The starting design is a nanobody that sits against a largely helical surface of the bacterial ribonuclease VapC, touching it with all three CDR loops.

Target sequence: MLLPDINVWIALAFDSHLHHAAALKWFQTSNDLPLYFCRLTQQGFLRIATNPKAVGADAVTLNNAWSLYDQMLGDDRIVYKDEPKGIEPVWRRLTVDYKFSNKVWSDAYLAAFAIQGSLRLVSFDKGFAKFPDLQSQILS

Starting nanobody: EVQLVESGGGLVQAGGSLRLFCAASGFDIRVYSMAWLRQAPGKRREWVALIRVTGITRYADSVKDRFTISRDNAKNTVSLQMNSLKPEDTAIYFCARVFRKEVDLWGQGTQVTVSS

Folding the sequences together gives this model.
């Protein structure tokens, strides 16, 4: 059971993305199902898909971002998962050694979601390898 | 107005090629899976090719390696390149928009006739 990061979902959904080929190859060869969206990755997907600074001329309207999300879930391998109970103690533990970082909150949340849900996190960001107890797959 | 309009059909000799085009208006094809289906005389409408939003393509076994579905997001069009055409490829070809595994919008169709 897998929890793809926002960057994996965006790379998969936008064929002009630098990492599209890698995301597509991984998606077509992955046997570990389901592939979960969660609230954080859903929200991040919608936000990035509508941001011209992130996706350039491929940025879509808010309505079309919802259509794109719905089309992703049209694949039976892609399922939405609610937040597991007891995530906050794990999330606090993953951030305890950070002094100043406004970026770590979302990455640590997603790592905590994966740990508490017994999921493998999939991302292009090598920084996920630093989180203790996290099972991760880094794509390149 | 939301619509799909096919073009490029016609009469072609067996072994020949045709390219079908589907122009979408009123919506953005980038955020939908798109398909080609066909209906031969006396037969049920069957899927031919599918392109998902991810770019993944699927083909009916009868057309695999001969037909190629593609889309041009800038022109808001979907195309079907048909090579090595056979008389059994004779049909009305329909462009379709797919949502949650169901066709929710059809074009009017374009006739393809392959003579022996």
């Amino acid at each position: 059971m897998l929890l793809p990061d926002i960057n994996v979902w965006i790379a998969l959904a936008f064929d002009s993305h630098l990492h599209h080929a890698a995301a597509l190859k991984w998606f077509q060869t992955s046997n570990d199902l389901p592939l979960y969206f969660c609230r954080l990755t859903q929200q991040g997907f919608l936000r990035i898909a509508t941001n011209p600074k992130a996706v350039g001329a491929d940025a879509v309207t808010l309505n079309n971002a919802w259509s794109l999300y719905d089309q992703m879930l049209g694949d039976d391998r892609i399922v939405y998962k609610d937040e597991p109970k007891g995530i906050e103690p794990v999330w606090r533990r993953l951030t305890v050694d950070y002094k100043f970082s406004n970026k770590v909150w979302s990455d640590a949340y997603l790592a905590a979601f994966a740990i508490q849900g017994s999921l493998r996190l999939v991302s292009f960001d090598k920084g996920f390898a630093k989180f203790p107890d996290l099972q991760s797959q880094i794509l390149s | 107005e939301v619509q799909l309009v096919e073009s490029g059909g016609g009469l072609v000799q067996a072994g020949g090629s045709l390219r079908l085009f589907c122009a979408a208006s009123g919506f953005d094809i980038r955020v939908y899976s798109m398909a080609w289906l066909r209906q031969a005389p006396g037969k049920r409408r069957e899927w031919v090719a599918l392109i998902r939003v991810t770019g993944i393509t699927r083909y009916a076994d009868s057309v695999k390696d001969r037909f190629t579905i593609s889309r041009d997001n800038a022109k808001n069009t979907v195309s079907l390149q048909m090579n090595s055409l056979k008389p059994e490829d004779t049909a009305i070809y329909f462009c379709a928009r797919v949502f949650r595994k169901e066709v929710d919008l059809w074009g009017q169709g374009t006739q393809v006739t392959v003579s022996s």

Residues are numbered sequentially along each chain, not by an antibody scheme. The structures are models, and every effect comes from comparing computed interfaces rather than from measurement.

In CDR1, V31 rests against the target's N64, S67 and L68, while S33 hydrogen-bonds to Q71. In CDR2, V53 meets the target's L68 and Q71, and T54 and I56 cover a mostly hydrophobic patch that includes L12, L24, F27 and M72. In CDR3, the backbone of V98 bonds to the target's Q71, F99 lies against D70, and K101 pairs with D76.

## Trial 1: F99Y

What does F99Y, which adds a hydroxyl to a CDR3 ring, do? Predicted binding is about the same. The tyrosine keeps the contact with the target's D70, adds a hydrogen bond to it and reaches S67. However, the binder's S33 loses its backbone bond to Q71, so gain and loss may cancel. F99 stays.

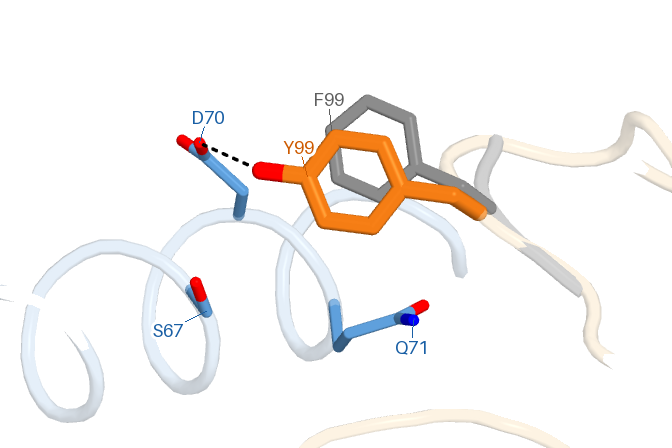
F99Y near the target's S67, D70 and Q71, with the old side chain gray, the new one orange and target residues blue. Only one of the repeated predictions is pictured each time, with dashes for its possible hydrogen bonds; the text goes by what most predictions agree on, which may be fewer bonds.

## Trial 2: V31L

How does V31L, one extra carbon in CDR1, fare? Predicted binding is weaker. Valine fits against the target's N64, S67 and L68, whereas the leucine variant cannot be placed with confidence. A longer side chain may crowd this helix face, though no reliable contacts confirm it. V31 is retained.

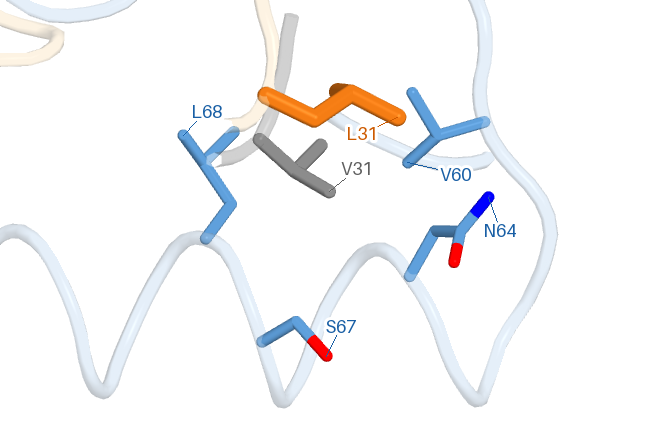
V31L beside the target's V60, N64, S67 and L68.

## Trial 3: V98T

Does V98T, a polar residue of similar shape in CDR3, matter? It is computed to be favorable, and the variant becomes the best design so far. Position 98 makes the same backbone bond to the target's Q71, so the changes lie elsewhere. The binder's Y32 and F99 now lean on Q71, F99 also reaches G74, and K101 loses its salt bridge to D76. Threonine may help indirectly, by settling the loop.

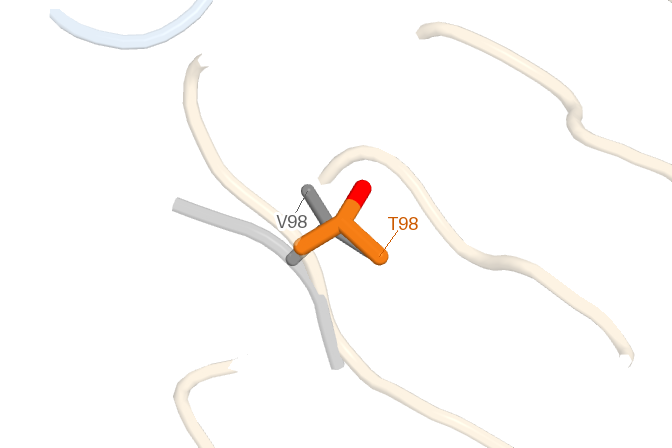
V98T, with no target residue near enough to be drawn.

## Trial 4: D28P/I56L

What follows from D28P/I56L, in CDR1 and CDR2? Predicted binding is stronger, and both are carried forward. Proline sits against the target's N64, which aspartate only grazed, and its ring may stiffen the loop. Leucine touches only Q28, where isoleucine also met L24 and F27. Neither substitution is tested alone, so the credit cannot be divided.

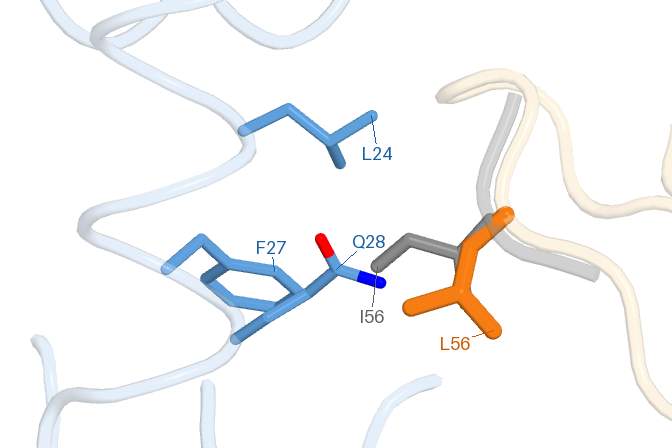
I56L with the target's L24, F27 and Q28.

## Trial 5: S33N/R52T/T54I/G55S

What happens with S33N/R52T/T54I/G55S, one change in CDR1 and three in CDR2? The set is computed to be favorable and joins the best design so far. N33 preserves serine's hydrogen bonds to the target's Q71 and also presses against it. I54 gives up threonine's contact with M72 and its backbone bond to H20, but nestles against L12, L24 and F27, a natural setting for a hydrophobic side chain.

S55 hydrogen-bonds to the target's D15, where glycine had no lasting contact, while R52T removes a salt bridge to D75. The new packing and bonding plausibly outweigh the losses, but only the set as a whole is judged.

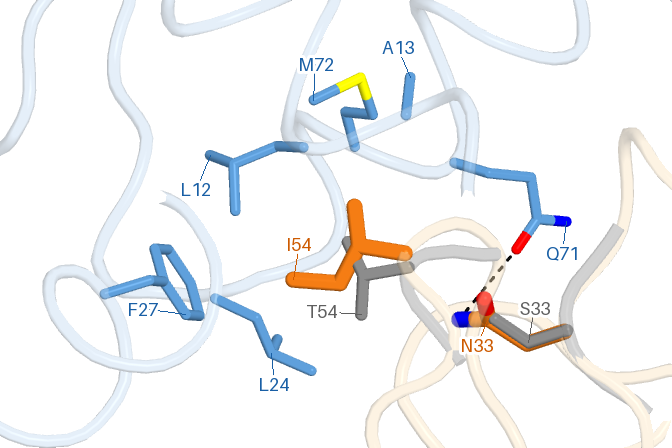
T54I and S33N with the target's L12, A13, L24, F27, Q71 and M72.

## Trial 6: Y32L/S55R

How does the design take Y32L/S55R, in CDR1 and CDR2? Predicted binding is much weaker, and both are dropped. Leucine still touches the target's Q71, arginine forms a salt bridge with D15, and the binder's R30 gains contact with D58. Yet N33 loses its backbone bond to Q71, and I54 leaves L24. Either substitution could be shifting the loops, at a cost that the new charge pair does not appear to repay.

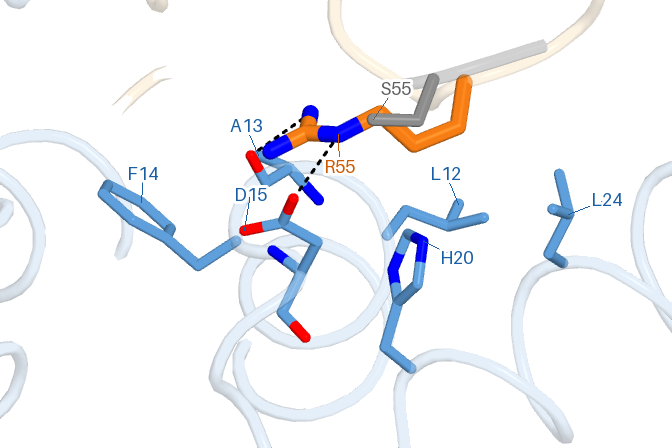
S55R among the target's L12, A13, F14, D15, H20 and L24.

## Trial 7: Y32F/D104T

Does Y32F/D104T, removing a CDR1 hydroxyl and a CDR3 charge, make a difference? Predicted binding is essentially unchanged. Phenylalanine lies against the target's Q71 as tyrosine does, and position 104 has no persistent target contact with either residue. Neither is adopted.

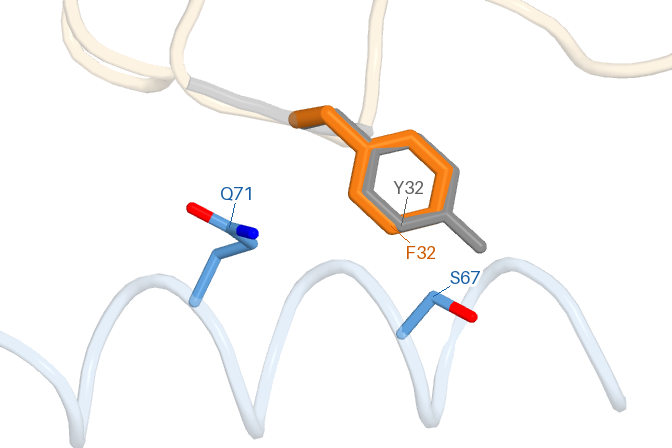
Y32F near the target's S67 and Q71.

## Trial 8: P28S/V31Y/Y32Q/V53T

What about P28S/V31Y/Y32Q/V53T, spread over CDR1 and CDR2? The combination is computed to be strongly unfavorable and is discarded. The original residues line the target's helix from N64 to Q71, but the variant has no trustworthy placement, so contacts cannot explain the result. Bulk at position 31 is one suspect, given trial 2, although the other three substitutions may contribute.

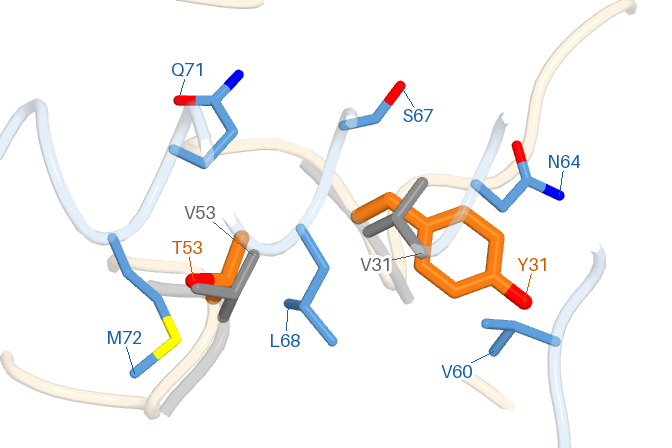
V31Y and V53T with the target's V60, N64, S67, L68, Q71 and M72.

## Trial 9: S55L/F99L

Where does S55L/F99L, a leucine each in CDR2 and CDR3, lead? Predicted binding is far weaker, so S55 and F99 remain. L55 puts a nonpolar group against the target's charged D15 in place of a hydrogen bond. L99 keeps Q71 but misses G74, which the aromatic ring reaches. Either change, or both, could account for the decline.

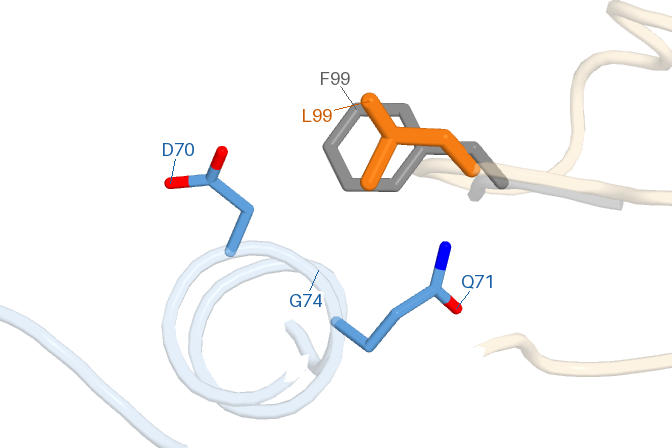
F99L beside the target's D70, Q71 and G74.

## Trial 10: P28A/Y32F/S55G/R58Y

What is the effect of P28A/Y32F/S55G/R58Y, across CDR1 and CDR2? It is computed to be roughly neutral, and none is kept. A28 only brushes the target's N64, G55 gives up the bond to D15, and the binder's R30 leaves F14. Meanwhile F32 holds on to Q71, and Y58 bonds to the target's R77, where arginine had no stable contact. Either this offsets the losses, or the lost contacts matter little.

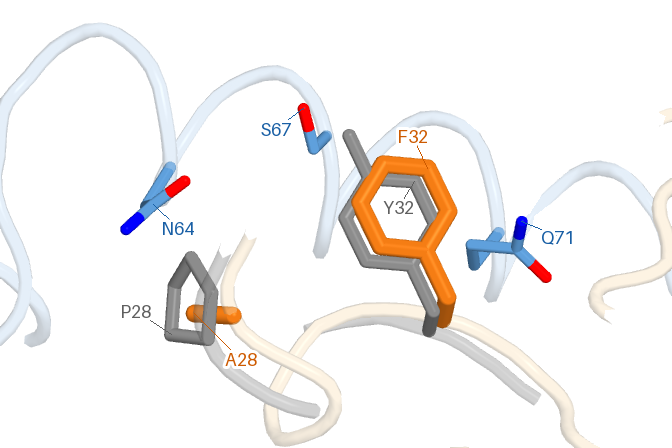
Y32F and P28A with the target's N64, S67 and Q71.

## Trial 11: V53I/S55N

How does CDR2 respond to the modest enlargements of V53I/S55N? Predicted binding is weaker, and the pair is set aside. Isoleucine keeps the target's L68 and Q71 and adds M72, while asparagine bonds to D15 as serine does. The contacts offer no explanation, though space may be tight at one or both positions.

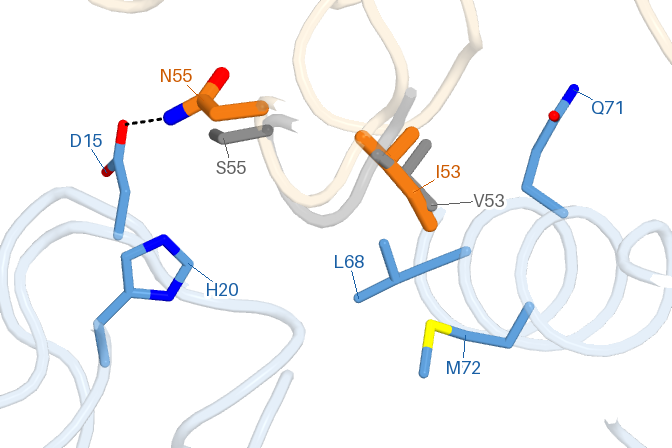
V53I and S55N with the target's D15, H20, L68, Q71 and M72.

## Trial 12: Y32F/R58Y

What does Y32F/R58Y do with P28 and S55 left in place? Predicted binding holds about level, and the best design so far stands. F32 touches the target's S67 as well as Q71, but Y58 now only skims R77. The bond seen there in trial 10 therefore looks undependable.

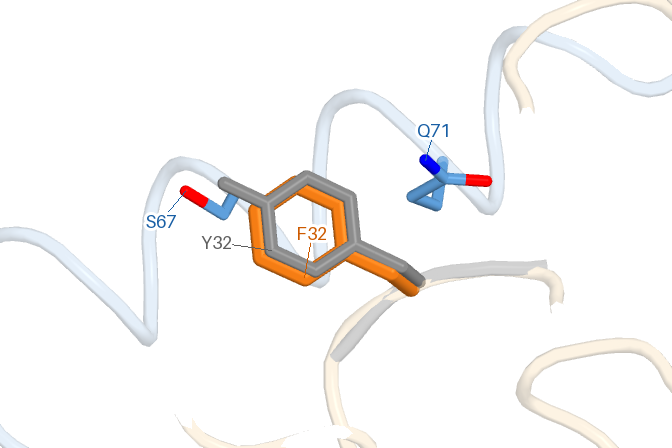
Y32F alongside the target's S67 and Q71.

## Trial 13: R100K

Can lysine stand in for arginine in CDR3, as R100K? The swap is computed to be about neutral. Arginine bonds to the backbone of the target's L73, rests on G74 and forms a salt bridge with D76, whereas lysine keeps only G74. Those polar links may add little net benefit, perhaps because water competes for them. R100 stays.

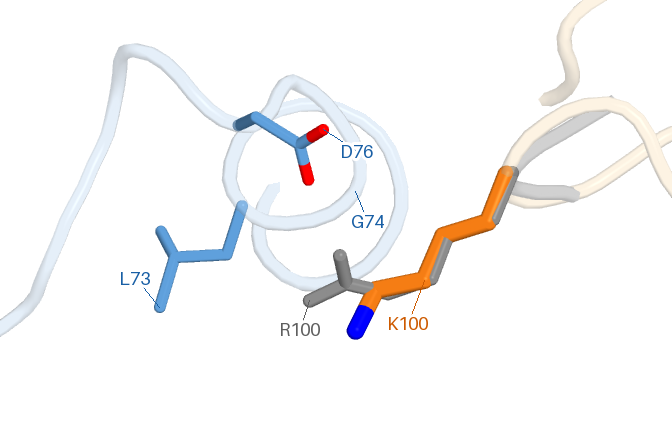
R100K with the target's L73, G74 and D76.

## Trial 14: K101R

And the opposite swap next door, K101R? Predicted binding shows no real change. K101 lost its pairing with the target's D76 in trial 3, and arginine finds no lasting contact either. Lysine is kept.

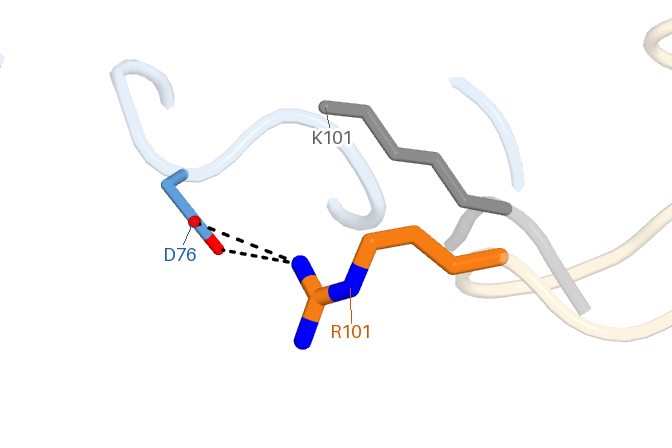
K101R and the target's D76.

## Trial 15: Y32F

What does Y32F do by itself? Predicted binding is much the same, so Y32 remains. The CDR1 ring still meets the target's Q71 and also touches S67. With the substitution isolated, the tyrosine hydroxyl appears dispensable.

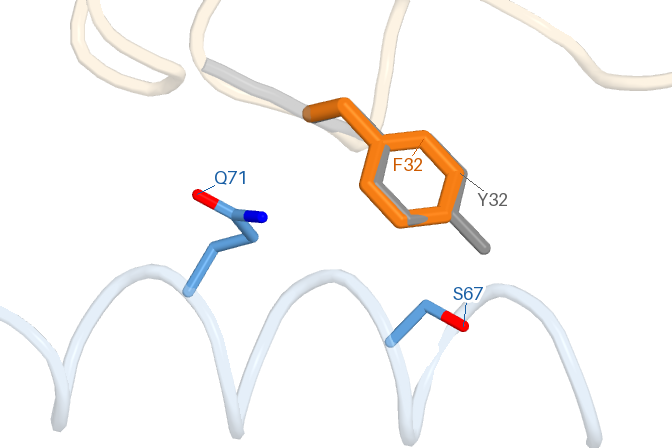
Y32F next to the target's S67 and Q71.

## Trial 16: R30E/Y32S/N33Y/S55Y

How does R30E/Y32S/N33Y/S55Y, reworking CDR1 and one CDR2 position, turn out? It is computed to be highly unfavorable and is not kept. E30 abandons the target's F14 and only grazes L68, while S32 scarcely reaches Q71. Y33 touches Q71 and bonds to its backbone, but the asparagine's bonding pattern is gone, as is the backbone bond from the binder's T98.

Y55 lies against the target's D15 and H20 without serine's hydrogen bond. The binder's V53 and I54 gain M72, but I54 loses L24. The disruption around Q71 is a plausible cause, though no single substitution can be blamed.

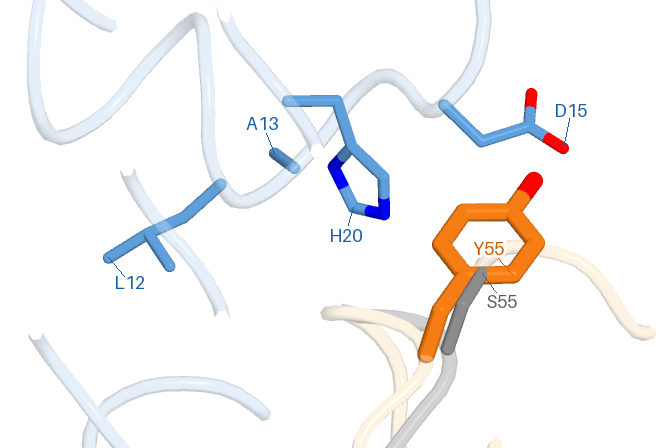
S55Y with the target's L12, A13, D15 and H20.

## What this target wants

The best design overall comes from trial 5 and carries D28P/S33N/R52T/T54I/G55S/I56L/V98T. Its predicted binding is much stronger than that of the start, and its interface is modelled with confidence.

Final nanobody: EVQLVESGGGLVQAGGSLRLFCAASGFPIRVYNMAWLRQAPGKRREWVALITVISLTRYADSVKDRFTISRDNAKNTVSLQMNSLKPEDTAIYFCARTFRKEVDLWGQGTQVTVSS

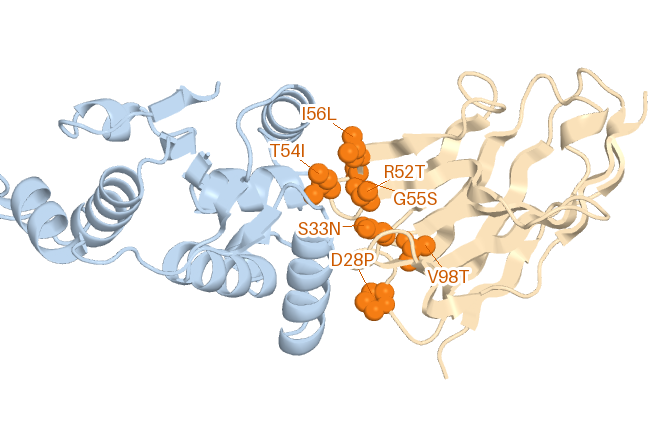
The final complex, with the target pale blue, the binder pale orange and the side chains that differ from the start as orange spheres.

The predictions favor a binder built around the target's Q71. The binder's N33 and the backbone of T98 supply hydrogen bonds, while Y32, V53 and F99 surround it. Either tyrosine or phenylalanine serves at 32, and an aromatic ring looks the safer choice at 99. Compact side chains suit the rest of that helix, with V31 against N64, S67 and L68, and P28 against N64.

At the target's patch of L12, L24 and F27, the favored design places hydrophobic I54, flanked by L56 and by a small S55 facing D15. The binder's R30 and R100 add contacts, but arginine and lysine do about equally well at 100 and 101.

The predictions argue against enlarging V31 and against changes that disrupt the bonding around the target's Q71. They also suggest keeping position 55 small: every variant with something larger than serine there has weaker predicted binding, although each carries other substitutions too.